# Mutating a minibinder against an NlpC/P60 protein

The target is an NlpC/P60 domain-containing protein from Limosilactobacillus fermentum. Its binding site consists mostly of loops, with some strand and helix residues, and is rich in tyrosine.

Target sequence: MATYSAAQAVARAESVIGTPYVYGGNTTSGFDCSGLVQWAYGLSSTYRTTYQQQALGTHHYDVENAPAGAIVFFGSDSAPYHDGISLGNGTFIQAPDTGQTVKITSMSAYAPSYYVVIN

Starting minibinder, 73 residues: QPETLTPEQEQEQEERAAAHMEAQLERRLRLAEAAGDEERRRRIERLLRRIRRLRAEPNYVIPEELVAEFQRQ

Predicted starting complex, target first:
């Protein structure tokens, strides 16, 4: 399922800060939101989209307590439109949108709806 | 720590998502306009109309296919 631990995934995501957002991207040449998550954790092809990734674990709604490495999701439980990787300090790393690059974002600026911890 | 949301919390979650998606589409629209990308501009405008129409209804749920289309634009 995942090749890398939560600590390794965080380190991998941090190493690609500044990489352009590219729709459909899941390599160091460019990422979309779920492509960054997939690459950071080394997830199999069955977990390519936010829709597939939300099923990786139990949904937790106390987003301020998201541990480092948790996958944070935006939107409904069944159909999240965006995601990223928590740093465990009220921030997360994301590939945000066209015209931007992989960056750290505060949850106070853009609040997740829930998070999942990969088991 | 709660494992489930109340119906009111679920609706708030839907409303926050739809509002955020609309704002992101408005940002993408400005980018497409600045680039002169008329085909992308028209696709984004159609999606904005769908989201705005959805948001005008009480107690809406964002359809999965609408989320998928949002992610493609």
């Amino acid at each position: 399922m995942a090749t890398y631990s939560a600590a390794q995934a965080v380190a991998r995501a941090e190493s690609v800060i500044g990489t352009p957002y590219v729709y459909g991207g899941n390599t160091t040449s460019g990422f979309d939101c779920s492509g960054l998550v997939q690459w950071a954790y080394g997830l199999s092809s069955t977990y390519r989209t936010t829709y597939q990734q939300q099923a990786l674990g139990t949904h937790h709604y106390d987003v301020e307590n998201a541990p480092a490495g948790a996958i944070v999701f935006f939107g409904s439980d069944s159909a999240p439109y965006h995601d990223g990787i928590s740093l465990g300090n009220g921030t997360f790393i994301q590939a945000p949108d066209t015209g931007q690059t992989v960056k750290i974002t505060s949850m106070s600026a853009y609040a997740p709806s829930y998070y999942v911890v990969i088991n | 720590q709660p494992e489930t949301l109340t119906p009111e919390q679920e609706q708030e979650q839907e409303e926050r998502a739809a509002a955020h998606m609309e704002a992101q589409l408005e940002r993408r629209l400005r980018l497409a306009e600045a680039a002169g990308d008329e085909e992308r501009r028209r696709r984004i405008e159609r999606l904005l109309r769908r989201i705005r129409r959805l948001r005008a209804e009480p107690n809406y749920v964002i359809p999965e296919e609408l989320v998928a289309e949002f992610q493609r634009q």

The binder's first helix runs past target S113, Y81, Y110 and D97, while its third helix meets target Y51, A79, Y81 and Y23. All structures and binding effects here are computed rather than measured. Each variant carries binder mutations and is compared with its parent, the best design so far.

## E14Y and R72P

What do E14Y and R72P do to binding? They greatly weaken predicted binding. In the parent, binder E14 grazes target S76 and binder R72 rests against target Y23. The variant cannot be placed on the target with confidence, so its contacts are unknown. Proline may distort the end of the third helix, but neither mutation is tested alone.

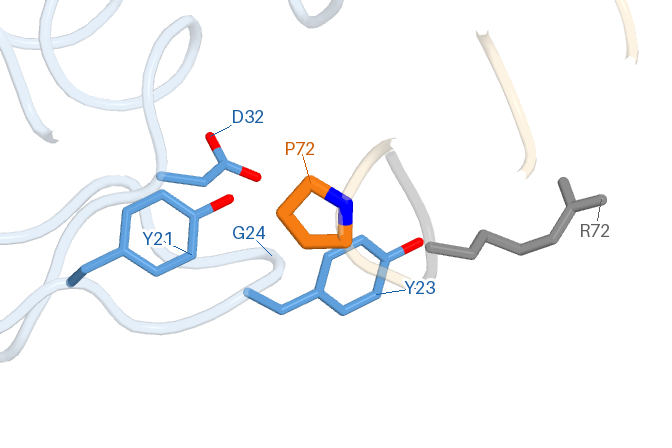
R72P overlaid on the parent's pose, with the old side chain gray, the new one orange, and target Y21, Y23, G24 and D32 blue. Only one of the repeated predictions is pictured each time, with dashes for its possible hydrogen bonds; the text follows the consensus of the predictions, so the two can differ.

## H20Q and R72Q

Is this binder improved by H20Q and R72Q? It appears so, with a large predicted gain, and both are carried forward. Binder H20 lies against target Y81 and Y110; glutamine keeps the Y110 contact and hydrogen-bonds to Y81. Binder Q24 gains a hydrogen bond to target Y110, although binder R27 loses its salt bridge to target D97. Position 72 still touches target Y23. The new hydrogen bonds may explain the gain, but removing the arginine could also contribute.

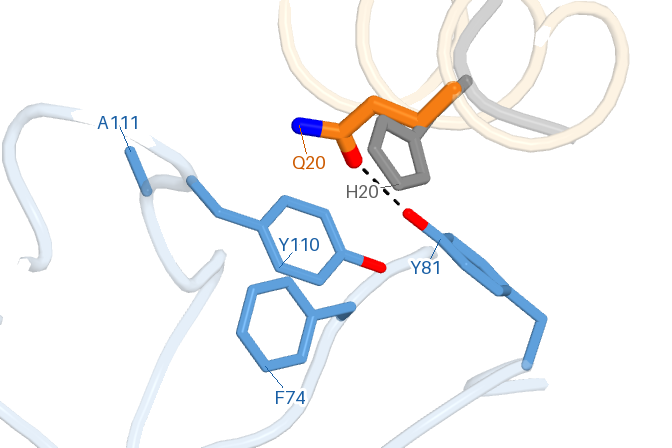
H20Q with target F74, Y81, Y110 and A111.

## E15R and Q24M

Would E15R and Q24M disrupt binding? No, they enhance predicted binding, and both join the parent. Binder position 15 has no lasting target contact before or after. At position 24, also in the first helix, methionine trades the hydrogen bond to target Y110 for packing against target D97. A flexible nonpolar chain may fit better beside that loop, though an indirect effect of E15R remains possible.

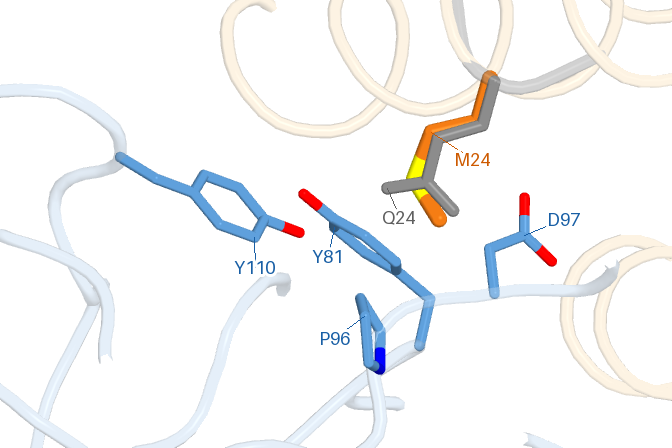
Q24M with target Y81, P96, D97 and Y110.

## Q13E and A17G

Is the pair Q13E and A17G affinity-enhancing, affinity-reducing or affinity-neutral? It is predicted to be affinity-reducing. Binder Q13 hydrogen-bonds to the backbone of target S113; glutamate still bonds to that residue and touches target S76. Glycine at 17 loses most of alanine's contact with target Y81, binder Q71 stops packing there too, and binder E10 sits near the like-charged target D77. Lost packing, repulsion and glycine's poor helix propensity could each contribute.

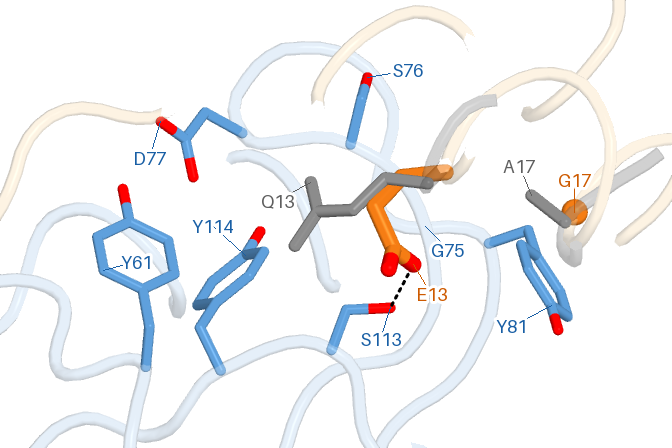
Q13E and A17G with target residues including S76, D77, Y81 and S113.

## F70M

Does F70M improve or worsen binding? It worsens predicted binding sharply. Both side chains reach from the third helix to target Y81, but the surrounding contacts shift. Binder A17 moves from target Y81 to G75, and binder Q13 and R16 lose their hydrogen bonds to the target backbone. This single mutation suggests that the rigid aromatic ring supports the interface in a way flexible methionine cannot.

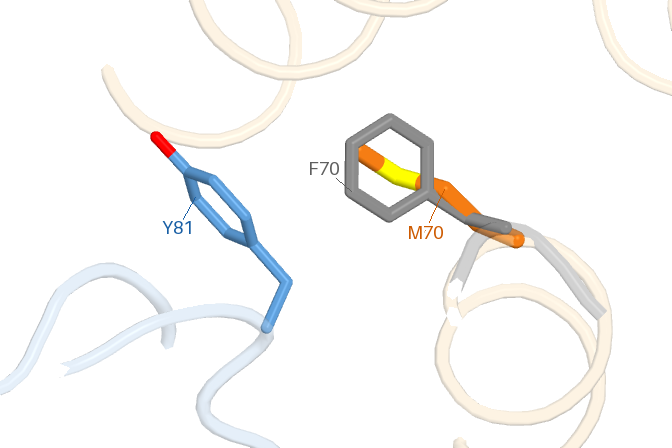
F70M beside target Y81.

## Q20F and Q72D

What happens to binding with Q20F and Q72D? It is predicted to become much weaker. Phenylalanine at 20 touches target Y81 and Y110, as the parent's glutamine does, and aspartate at 72 adds a hydrogen bond to the existing contact with target Y23. These contacts do not explain the loss. One possibility is that a bulky ring fits poorly at position 20.

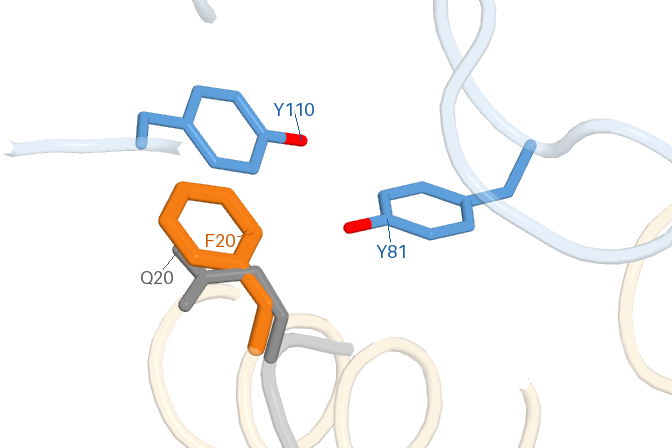
Q20F beside target Y81 and Y110.

## L5Q and Q20D

Do L5Q and Q20D improve this binder? Apparently not; predicted binding hardly changes, and the parent stays. Binder position 5, in a loop, keeps its contact with target Y61. Aspartate at 20 hydrogen-bonds to target Y81 in place of packing against it and still touches target Y110. This fits a preference for modest polar side chains beside these tyrosines.

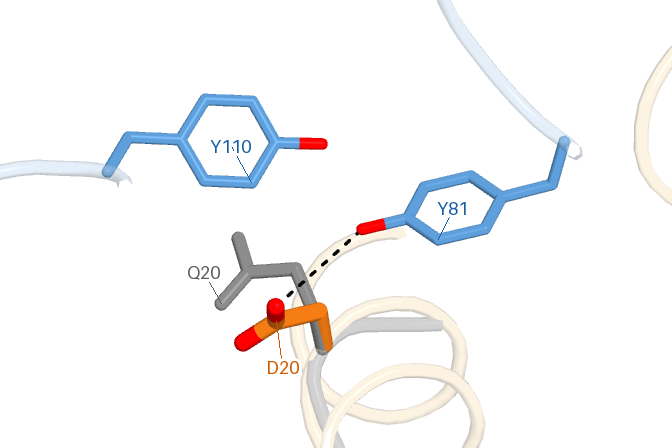
Q20D beside target Y81 and Y110.

## R28Q and Q71F

Would R28Q and Q71F disrupt binding? Yes, severely, according to the prediction. In the parent, binder R28 forms a salt bridge with target D97, and binder Q71 hydrogen-bonds to target T50 and the backbone of Y81. The variant has no reliable modelled placement. Glutamine lacks the charge for that bridge and phenylalanine cannot supply those hydrogen bonds, so either loss could be responsible.

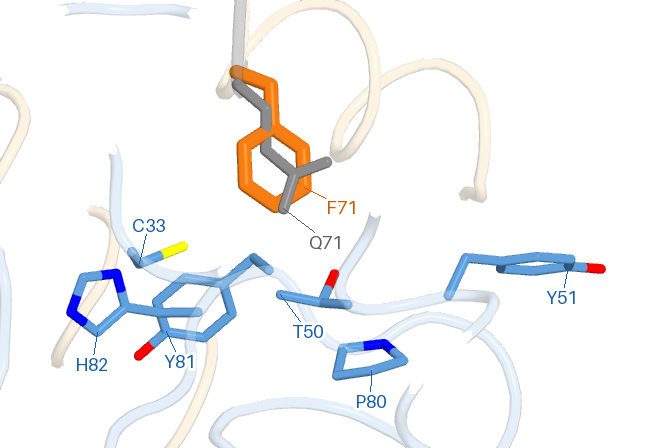
Q71F with target residues including T50, Y51, Y81 and H82.

## R27Y and Q72M

Are R27Y and Q72M together affinity-enhancing, affinity-reducing or affinity-neutral? They are computed to be affinity-neutral and are not kept. Tyrosine at 27 preserves arginine's hydrogen bond to the backbone of target T98 and leans on target D97 instead of Q100, while binder M24 loses its D97 contact. Methionine at 72 still meets target Y23. The gains and losses may simply balance.

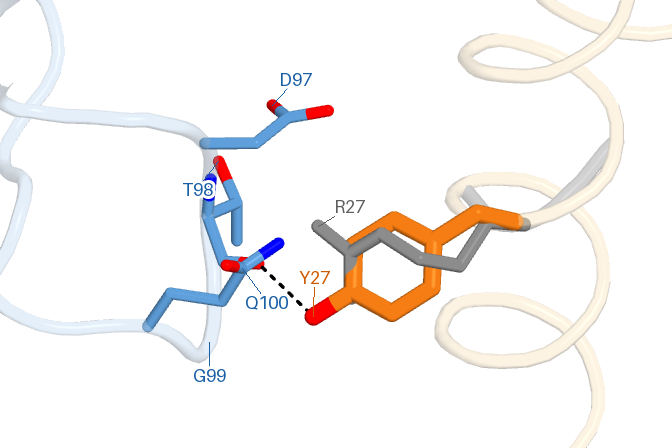
R27Y beside target D97, T98, G99 and Q100.

## Q72E

Can you tell whether Q72E improves or worsens binding? It does neither in the prediction, so glutamine stays. Glutamate rests against target Y23 just as glutamine does, and binder E64 stops packing against target Y51 at no evident cost. Negative charge seems acceptable here, which points toward Q20F as the likelier problem in the earlier pairing with Q72D.

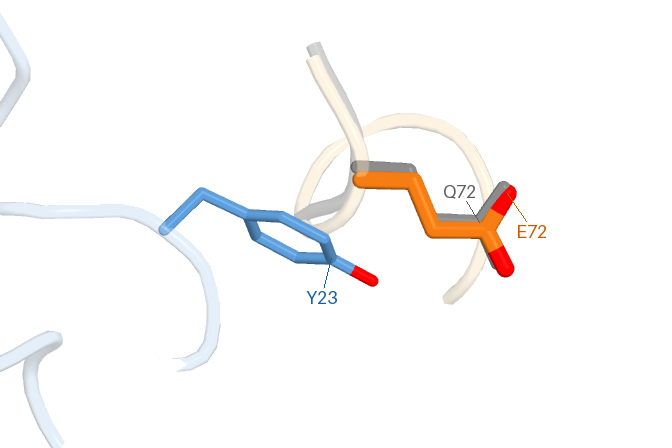
Q72E beside target Y23.

## A17I and E64D

What do A17I and E64D do to binding? They weaken it in the model. Isoleucine at 17 keeps the contact with target Y81 and adds G75. Binder E64 lies against target Y51 and makes a backbone hydrogen bond with it, whereas the shorter aspartate only brushes that area. Binder R16 and Q72 also lose contacts. Crowding at 17 and insufficient reach at 64 are both plausible causes.

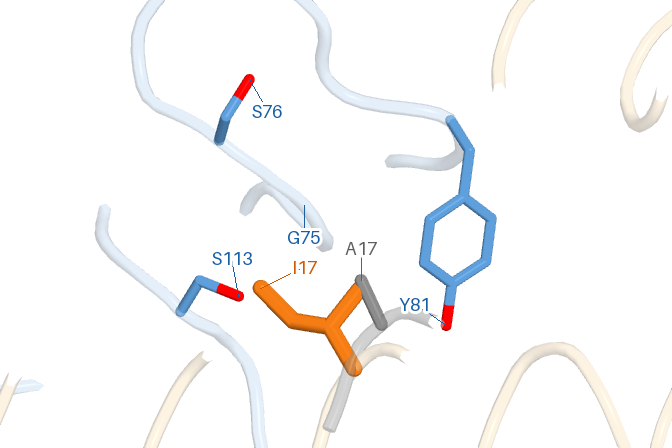
A17I with target G75, S76, Y81 and S113.

## Q72W

Is this binder improved by Q72W? It appears not; predicted binding holds steady, and the parent is retained. Tryptophan touches target Y23, as glutamine does, and finds no new partner. Since even a large ring makes little difference, this position near the binder's end seems permissive.

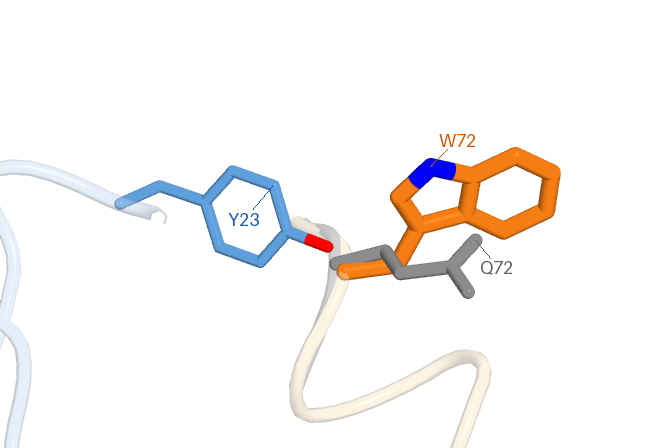
Q72W beside target Y23.

## L5V and L31P

Would L5V and L31P disrupt binding? Yes, predicted binding falls steeply. Valine at 5 maintains the contact with target Y61, but proline at 31 loses leucine's contact with target T98. Binder Q13, R16 and R27 all lose hydrogen bonds to the target backbone. Such widespread losses suggest that proline, which lacks a backbone amide hydrogen, disturbs the first helix, although L5V cannot be cleared.

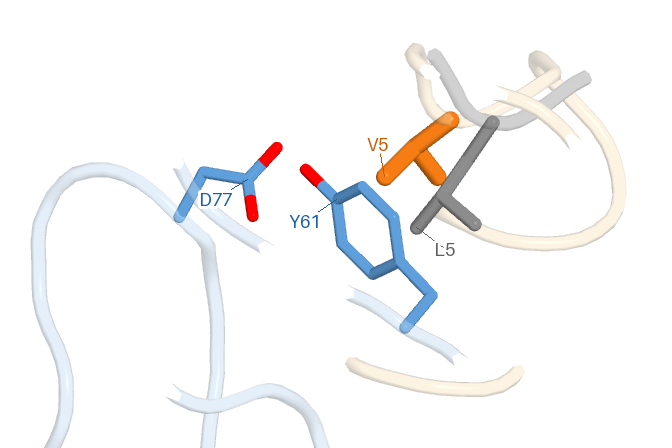
L5V with target Y61 and D77.

## V67L

Does V67L count as affinity-enhancing, affinity-reducing or affinity-neutral? It is predicted to be strongly affinity-reducing. Binder V67, in the third helix, nestles against target Y51, A79 and Y81. Leucine keeps the first two but loses Y81, and binder Q20 stops packing against that tyrosine too. Both side chains are hydrophobic, so shape probably decides, with compact valine fitting where the longer leucine does not.

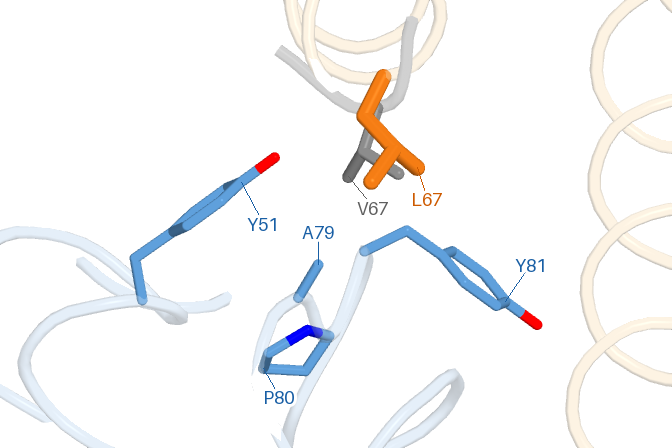
V67L with target Y51, A79, P80 and Y81.

## L5M and R16M

Do L5M and R16M improve or worsen binding? They worsen modelled binding. Position 5 again keeps its contact with target Y61. Binder R16 reaches from the first helix to hydrogen-bond with the backbone of target A111, while methionine, with no side-chain donor, makes no stable contact. That loss is the likelier cause. Binder Q13's bond to the target backbone also goes, but it disappears in neutral variants too.

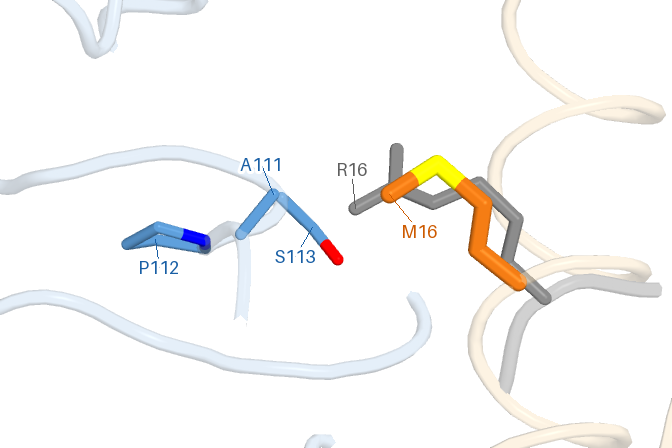
R16M with target A111, P112 and S113.

## E14R and M24Q

How do E14R and M24Q affect binding? They are expected to weaken it greatly. Arginine at 14 loses glutamate's faint contact with target S76. Glutamine at 24 recovers its hydrogen bond to target Y110 but gives up packing against target D97, and binder R16 loses its bond to target A111. The result supports methionine at 24 without isolating it, especially as both variants that alter E14 fare badly.

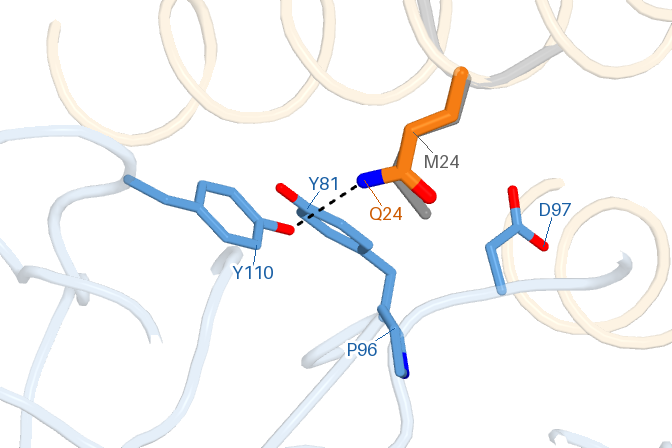
M24Q with target Y81, P96, D97 and Y110.

## E64L

Is this binder improved by E64L? It appears so; predicted binding strengthens, and the mutation is kept. Glutamate at this third-helix position packs against target Y51 and makes a backbone hydrogen bond with it. Leucine lacks that bond but touches both Y51 and target A79. A nonpolar side chain probably suits their ring and methyl group better, even though binder Q71 stops packing against target Y81.

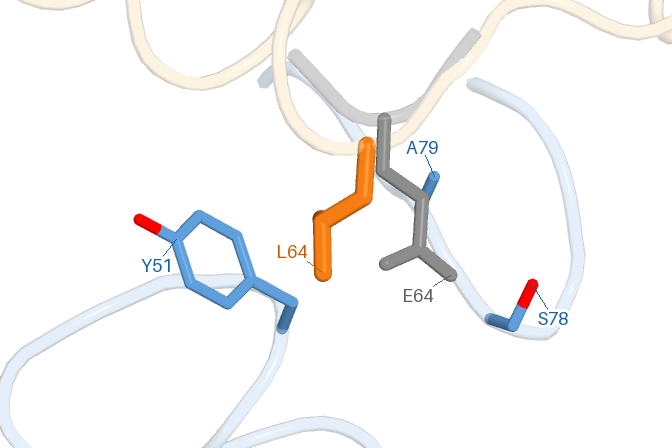
E64L with target Y51, S78 and A79.

## The resulting design

The best design carries E15R, H20Q, Q24M, E64L and R72Q. It is predicted to bind far better than the start, with a confidently modelled interface.

Final sequence: QPETLTPEQEQEQERRAAAQMEAMLERRLRLAEAAGDEERRRRIERLLRRIRRLRAEPNYVIPLELVAEFQQQ

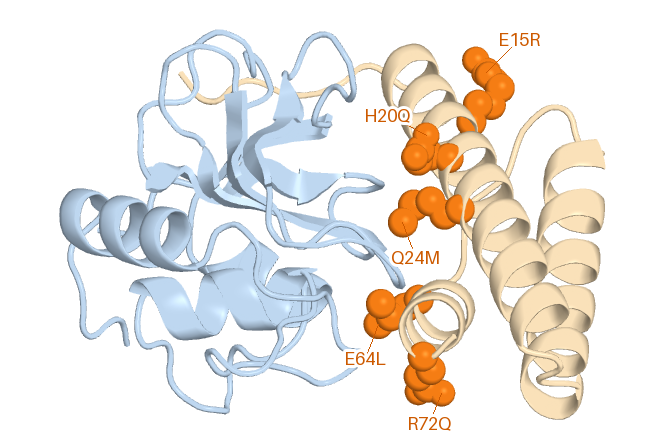
The final complex, with the target pale blue, the binder pale orange and side chains that differ from the start as orange spheres.

## What this target wants from a binder

The predictions favor two helices fitted closely around target Y81, using binder A17, M21, compact V67 and aromatic F70, with a modest polar residue at 20. They favor leucine at 64 against target Y51 and A79, and probably methionine at 24 beside target D97. The polar links that seem worth preserving join binder R16 to target A111, binder 27 to target T98, binder R28 to target D97, and binder Q71 to target T50 and Y81.

Binder position 72 accepts glutamine, glutamate, methionine or tryptophan. The predictions argue most directly against leucine at 67 and methionine at 70. Paired mutations add more tentative warnings against proline in the helices, phenylalanine at 20, resizing A17 and replacing E14.